# A nanobody against the ribonuclease P protein of Erysipelotrichales

The nanobody covers a patch of the ribonuclease P protein component from Erysipelotrichales where a helix lies beside several strands and their adjoining loops. The surface mixes hydrophobic side chains with serines, lysines and arginines.

Target sequence: MKKEYRVKKNEDFSRIIKRKQSMANRTFIIYYLKNDIGHARIGISVSKKLGKAVIRNKIKRQVRMIVKETINLDDNYDYIVIVRNKFLDLNFTSNLKEFNYLYEKILKRMEN

Starting nanobody: EVQLVESGGGVVQPGGSLRLSCAASGFTMDDYLLSWVRQAPGKGPEWVSWILPLIDLTFYADSVKGRFTISRDNSKNTLYLQMNSLRPEDTALYYCATDGIDGSRDTSSSQGTLVTVSS

A model of the two together, with the target as the first chain:
């Protein structure tokens, strides 16, 4: 994922999370906030309960693939994706379904 | 019903330290975003620090980085703010706040404790 599509700064994480717009299930929490940038930006964080740094980085790579398959990068929204413990209990296809379910709910909320 | 009671405010000289506490009841901290907010006289609220316990993610405003430390004790269901190297501009009403992380918009805040930093 190109650098322009990533949320990197702690200030941006804080700003997005503080606005309290989120959807969650047992696998993910997704915060979202409209931006003025002209495209989406995605930050990914993994619960420390899921393992050591090497394991968490592998999870981040899988989540980047899920995001690439689901989120419309042309939307003017910032997203923070937090990976919860249930992620480890599911295979990739199931995690993709869990993510897409939340994303579809977010899309409905955005249209209103 | 989430209830928050803060303590630890007071008057301190510049360069001094204080530790604020925020005791919580009615919830488990891991399900919430926990923050310290301050409001100086005549100014709007400033988000000083927060912690998202689920991922141990912390944030500090630039004005307090290196001087303030946010922490928690799950056994006491208590949030802390250790404030070191205090300056007169840190004078404010300090309160703690919670926000649900599951999209419930469940929010609460404490009434606040006054911190005064003066000679």
């Amino acid at each position: 994922m190109k650098k322009e599509y990533r949320v990197k700064k702690n200030e941006d994480f804080s700003r997005i999370i503080k606005r309290k717009q989120s959807m969650a299930n047992r696998t993910f929490i997704i915060y979202y906030l409209k931006n003025d940038i002209g495209h989406a930006r995605i930050g990914i964080s993994v619960s420390k309960k899921l393992g050591k740094a090497v394991i968490r980085n592998k999870i981040k790579r899988q989540v980047r693939m899920i995001v690439k398959e689901t989120i419309n990068l042309d939307d003017n929204y910032d997203y923070i994706v937090i990976v919860r413990n249930k992620f480890l209990d599911l295979n990739f296809t199931s995690n993709l379904k869990e993510f897409n379910y939340l994303y579809e709910k977010i899309l409905k909320r955005m249209e209103n | 019903e989430v209830q928050l009671v803060e303590s630890g405010g007071g008057v301190v000289q510049p360069g001094g330290s204080l530790r604020l506490s925020c005791a919580a009841s009615g919830f488990t901290m891991d399900d919430y975003l926990l923050s310290w907010v301050r409001q100086a006289p005549g100014k709007g609220p400033e988000w000083v620090s927060w912690i998202l316990p689920l991922i141990d993610l912390t944030f500090y405003a630039d004005s307090v980085k290196g001087r303030f430390t946010i922490s928690r004790d799950n056994s006491k269901n208590t949030l802390y703010l250790q404030m070191n190297s205090l300056r007169p501009e840190d004078t404010a009403l300090y309160y703690c706040a919670t926000d649900g992380i599951d999209g419930s918009r469940d929010t609460s805040s404490s009434q606040g404790t006054l911190v005064t930093v003066s000679s």

All structures and outcomes here are computed, so the rankings reflect predicted interface scores and no measured affinities. Numbering runs sequentially along each chain, with no antibody scheme.

At the start, binder L33, W47, W50 and F59 lie along the helix, while I55 and I101 rest on the strands. Binder D30 and D99 form salt bridges with target K49 and K20, respectively. Each step makes substitutions in the best nanobody so far, the baseline.

## Step 1: Position 59

F to Y at position 59 leaves the score essentially unchanged. The phenylalanine lies against target N10 and S14, whereas tyrosine only grazes S14 and K18, and binder L33 loses target I17. The contacts do not explain why this costs nothing. The baseline stands.

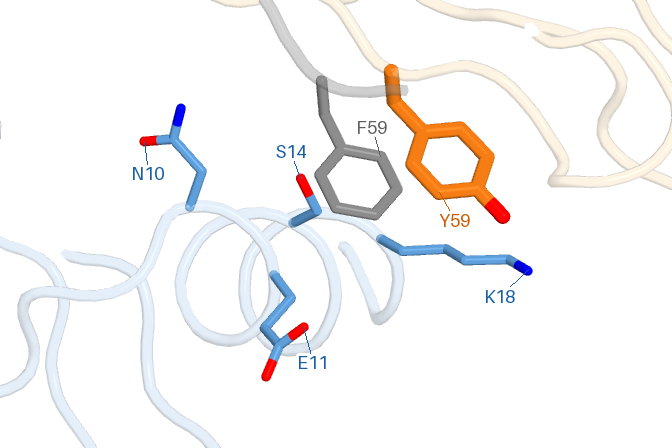
F to Y at position 59, with the old side chain gray, the new one orange, and target N10, E11, S14 and K18 blue. Throughout, dashed lines are the polar contacts of just the one model drawn; the discussion ignores those that don't recur across predictions.

## Step 2: Position 30

D to Q at position 30 is far inferior by the score. Aspartate pairs with target K49, and the neutral amide cannot replace that charge. This is a plausible cause, although the variant cannot be placed reliably on the target.

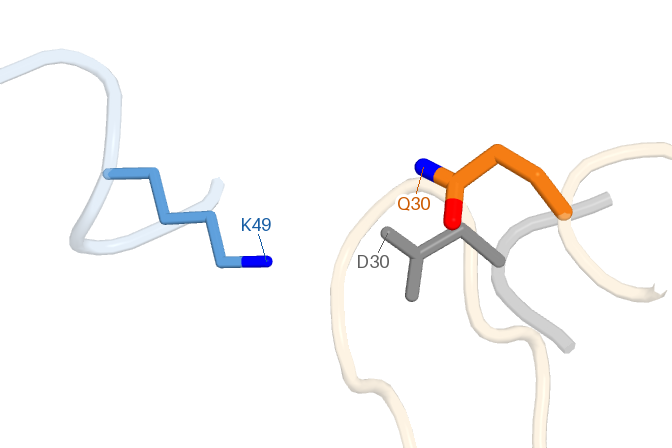
D to Q at position 30, beside target K49.

## Step 3: Positions 52 and 103

L to I at position 52 with G to L at position 103 gives an inferior design. In the baseline, binder L52 skims target I82 and the G103 backbone hydrogen-bonds to target S22. Leucine might crowd that backbone contact, but the new pose is uncertain and either substitution could be responsible.

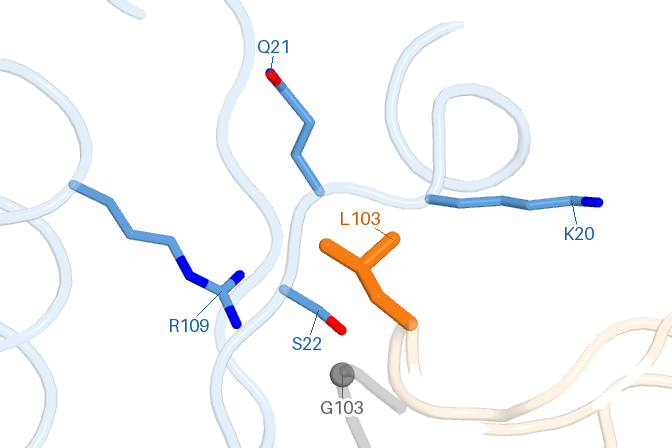
G to L at position 103, with target K20, Q21, S22 and R109.

## Step 4: Positions 59 and 105

Together, F to K at position 59 and R to Y at position 105 score as far inferior. The ring against target N10 and S14 is removed, while binder R105 has no consistent partner to lose. That makes position 59 the likelier cause, though there is no dependable model to check.

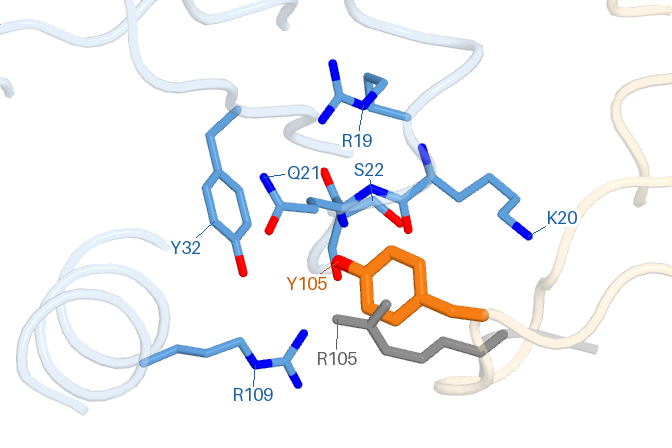
R to Y at position 105, overlaid on the baseline pose near target R19, K20, Q21, S22, Y32 and R109.

## Step 5: Position 30

D to G at position 30 is far inferior, and the binding mode is unresolved. Glycine and glutamine differ greatly in size and flexibility, so their shared inability to form a salt bridge with target K49 is the simplest explanation.

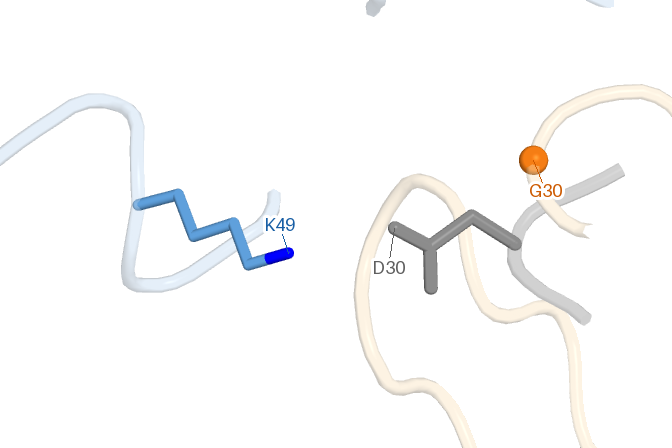
D to G at position 30, next to target K49.

## Step 6: Position 57

With L to F at position 57, the design is far superior by the score and becomes the baseline. Leucine only brushes target F13 and I17, but phenylalanine sits against N10, F13, S14 and I17. The broad ring probably suits this site because it covers successive turns of the helix.

The pose shifts as well. Binder L52 gains target I17, and binder F59 gains I17 and K18. Binder W47, W50 and D56 give up packing against target K18, S14 and K48, respectively.

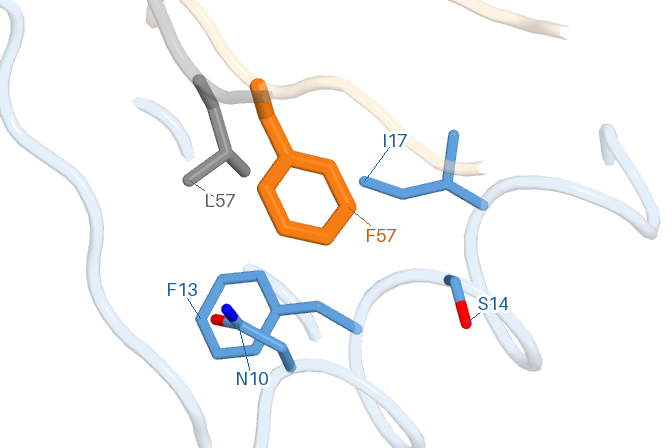
L to F at position 57, with target N10, F13, S14 and I17.

## Step 7: Positions 57 and 59

F to T at both positions 57 and 59 is far inferior to the new baseline. The two rings cover the target helix from N10 to K18, a span that small, polar threonines are unlikely to match. No convincing pose emerges.

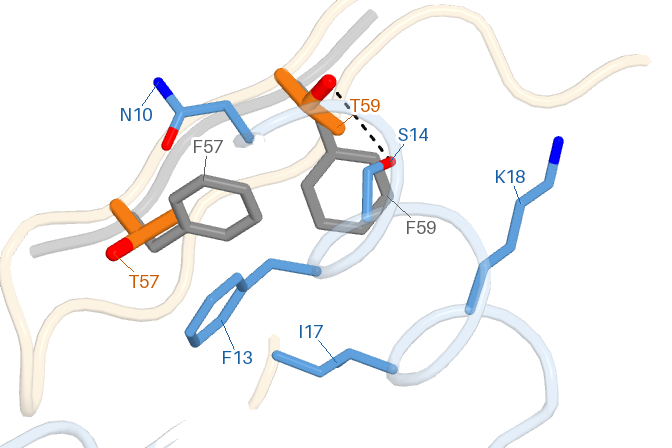
F to T at positions 57 and 59, along target N10, F13, S14, I17 and K18.

## Step 8: Positions 30 and 99

The score rates D to S at both positions 30 and 99 as inferior. Binder S30 has no stable partner, and S99 still touches target K20 but cannot pair with its charge. Losing the salt bridges to target K49 and K20 probably explains the decline, though their shares cannot be separated.

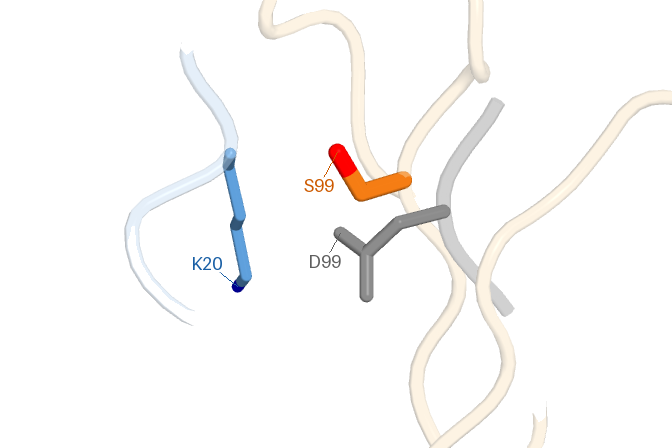
D to S at position 99, beside target K20.

## Step 9: Position 59

F to Y at position 59, now alongside binder F57, is far inferior. Phenylalanine contacts target S14, I17 and K18, while tyrosine keeps only S14. Binder F57 also loses target I17, and binder W50 trades K18 for S14 and I17.

The same substitution is neutral in step 1, which suggests that the shifted pose leaves less room for the hydroxyl.

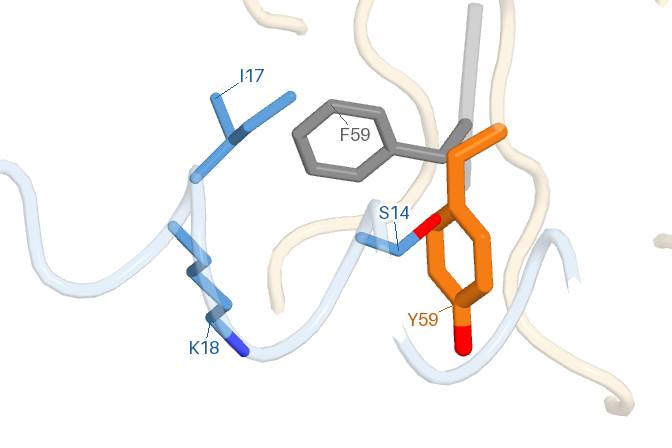
F to Y at position 59, with target S14, I17 and K18.

## Step 10: Position 54

L to I at position 54 is superior by the score and is carried forward. Isoleucine keeps leucine's contacts with I29 and I82 on the target strands and also reaches target R84. The two side chains are the same size, so the gain probably comes from the placement of the branch.

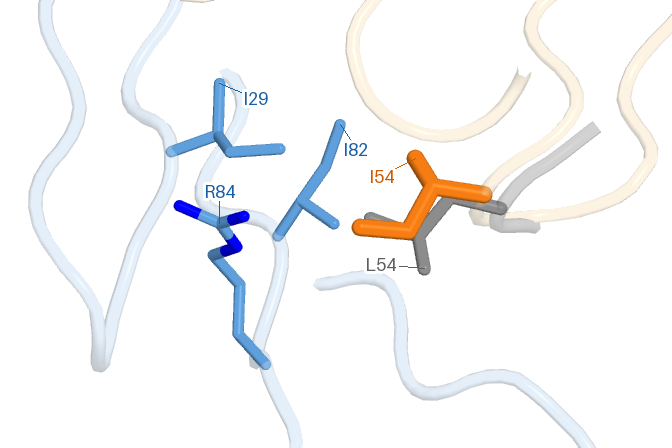
L to I at position 54, among target I29, I82 and R84.

## Step 11: Positions 57 and 102

Combining F to H at position 57 with D to R at position 102 yields a far inferior variant with no trustworthy pose. Histidine offers the target helix a smaller, more polar ring. Arginine brings positive charge toward a basic protein, where aspartate lightly touches target S22, M23 and A24. Either could be costly.

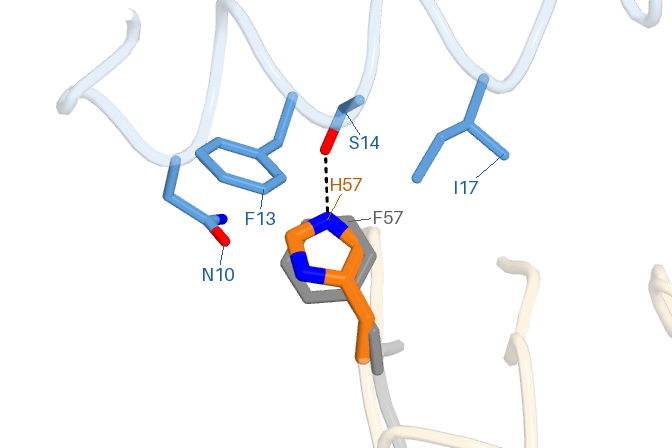
F to H at position 57, facing target N10, F13, S14 and I17.

## Step 12: Position 55

By the score, I to F at position 55 is far inferior. Isoleucine fits against target S45 and I82, and a rigid ring may be too bulky there. The variant's placement is too uncertain to confirm a clash.

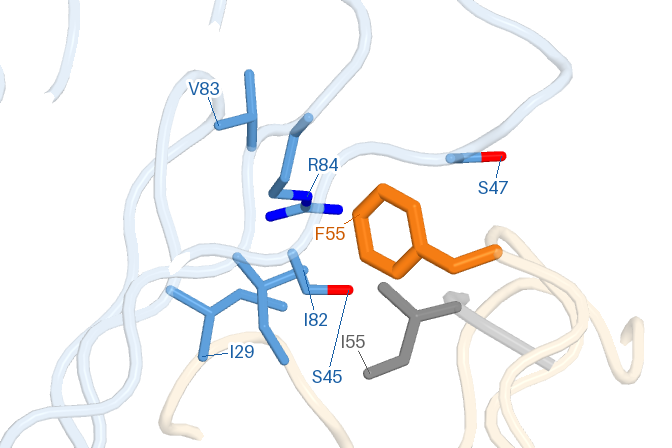
I to F at position 55, with target I29, S45, S47, I82, V83 and R84.

## Step 13: Positions 100 and 101

G to R at position 100 with I to V at position 101 is superior, and both enter the baseline. Arginine, like glycine, makes only glancing contact with target S22. Valine preserves the backbone hydrogen bond to S22 and the packing against target I29. These contacts neither explain the gain nor assign it to one substitution.

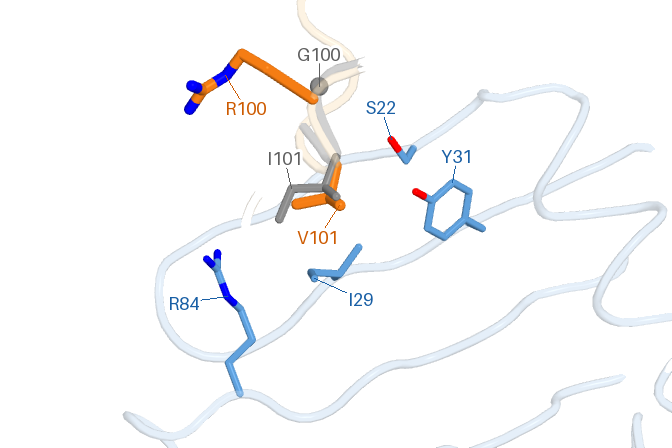
G to R at position 100 and I to V at position 101, with target S22, I29, Y31 and R84.

## Step 14: Positions 55 and 57

I to T at position 55 plus F to N at position 57 comes out far inferior. Threonine keeps target S45 but exchanges I82 for S47. Asparagine leaves the helix and merely grazes S45.

Some packing appears elsewhere, but binder D30 loses its salt bridge, and binder F59 and D102 lose target K18 and A24. Making both hydrophobic positions polar seems to unsettle the wider interface.

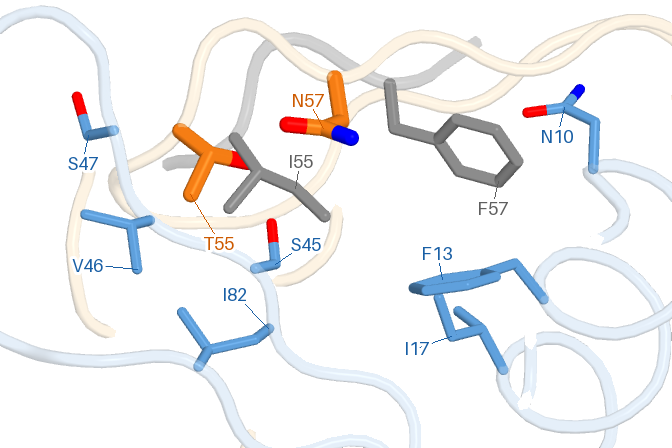
I to T at position 55 and F to N at position 57, with target N10, F13, I17, S45, S47 and I82.

## Step 15: Positions 59 and 103

The pair F to N at position 59 and G to Q at position 103 is far inferior by the score. Asparagine hydrogen-bonds to target S14 but gives up I17 and K18, and position 103 loses its backbone bond to target S22. Binder L33 and F57 also come off target I17. The new hydrogen bond and some repacking by binder W47 and W50 apparently cannot compensate.

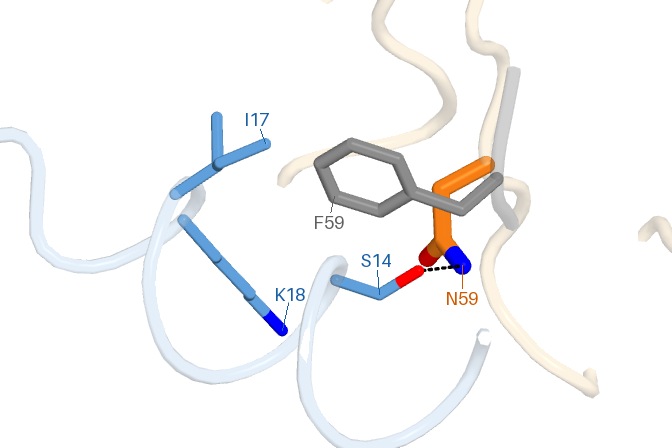
F to N at position 59, near target S14, I17 and K18.

## Step 16: Position 31

D to Y at position 31 is inferior to the baseline, where the aspartate forms a salt bridge with target R84. Tyrosine still lies against that arginine, but packing seems a poorer match for it than an opposite charge. Binder D102 also loses its contact with target A24.

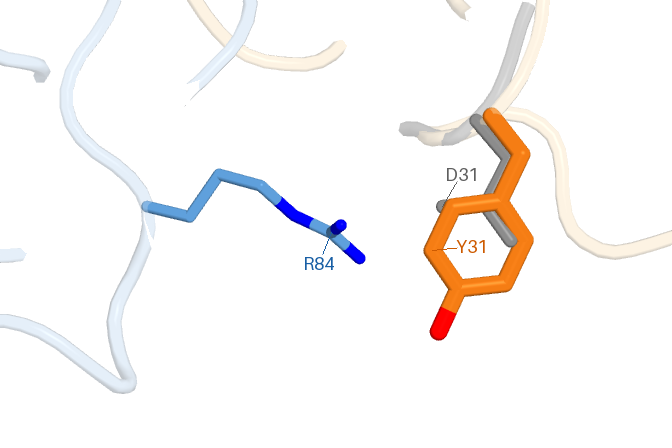
D to Y at position 31, beside target R84.

## Step 17: Position 102

D to N at position 102 scores about level with the baseline, which keeps its aspartate. Packing against target A24 gives way to light contact with S22, M23 and A24. The negative charge, which has no salt-bridge partner here, appears dispensable.

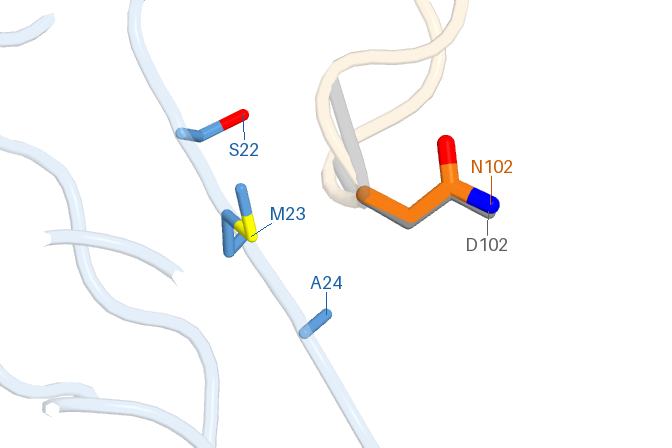
D to N at position 102, with target S22, M23 and A24.

## Step 18: Position 102

D to Y at position 102 proves far inferior. Tyrosine keeps target A24 and adds R84, but binder I54 loses target I29 and binder G103 loses its hydrogen bond to S22. Since asparagine is tolerated, the likely problem is bulk that displaces other contacts.

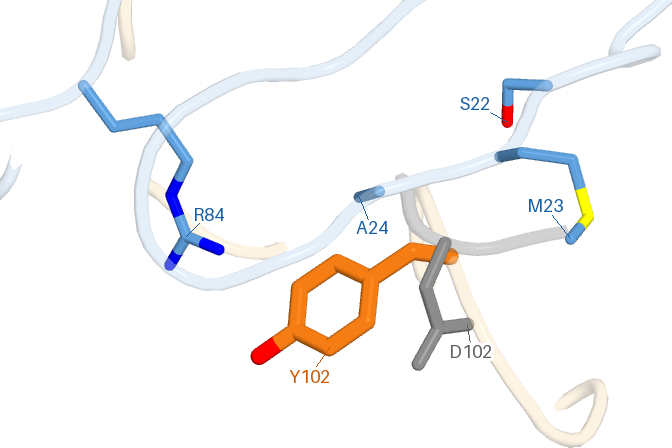
D to Y at position 102, with target S22, M23, A24 and R84.

## Step 19: Positions 55 and 101

I to G at position 55 with V to P at position 101 is far inferior, with no well-defined complex. Glycine removes the side chain that meets target S45 and I82. Proline lacks an amide hydrogen and restricts the backbone, so it may disturb the bond to target S22. Their effects cannot be told apart.

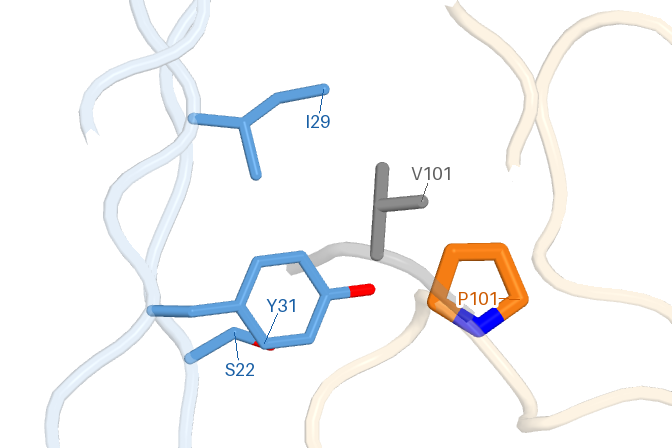
V to P at position 101, superimposed on the baseline pose with target S22, I29 and Y31.

## What this target wants from a binder

The best design is the baseline from step 13. It differs from the start by I54, F57, R100 and V101, is far superior to it by the score, and has a confidently predicted interface.

Final nanobody: EVQLVESGGGVVQPGGSLRLSCAASGFTMDDYLLSWVRQAPGKGPEWVSWILPIIDFTFYADSVKGRFTISRDNSKNTLYLQMNSLRPEDTALYYCATDRVDGSRDTSSSQGTLVTVSS

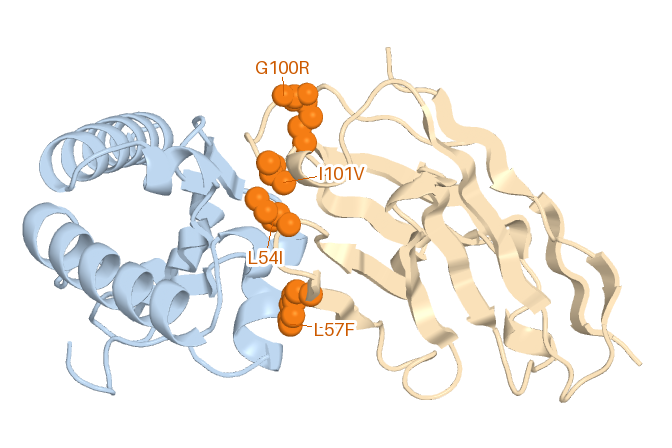
The final complex, with the target pale blue, the binder pale orange, and side chains that differ from the start as orange spheres.

Along the target helix, the predictions favor phenylalanines at binder positions 57 and 59, supported by L33, W50 and L52. Over target I29, S45 and I82, they favor compact, branched hydrophobic residues: binder I54, I55 and V101, the last tested only together with R100.

They also favor aspartates at positions 30, 31 and 99, opposite target K49, R84 and K20, although position 99 is never tested alone. The backbone at positions 101 and 103 is best left free to hydrogen-bond with target S22, while position 102 accepts aspartate or asparagine.

For predicted binding, avoid removing the paired charges, placing small or polar residues at positions 55, 57 and 59, or adding aromatic bulk at 55 or 102. Once F57 is in place, even tyrosine at position 59 is strongly disfavored.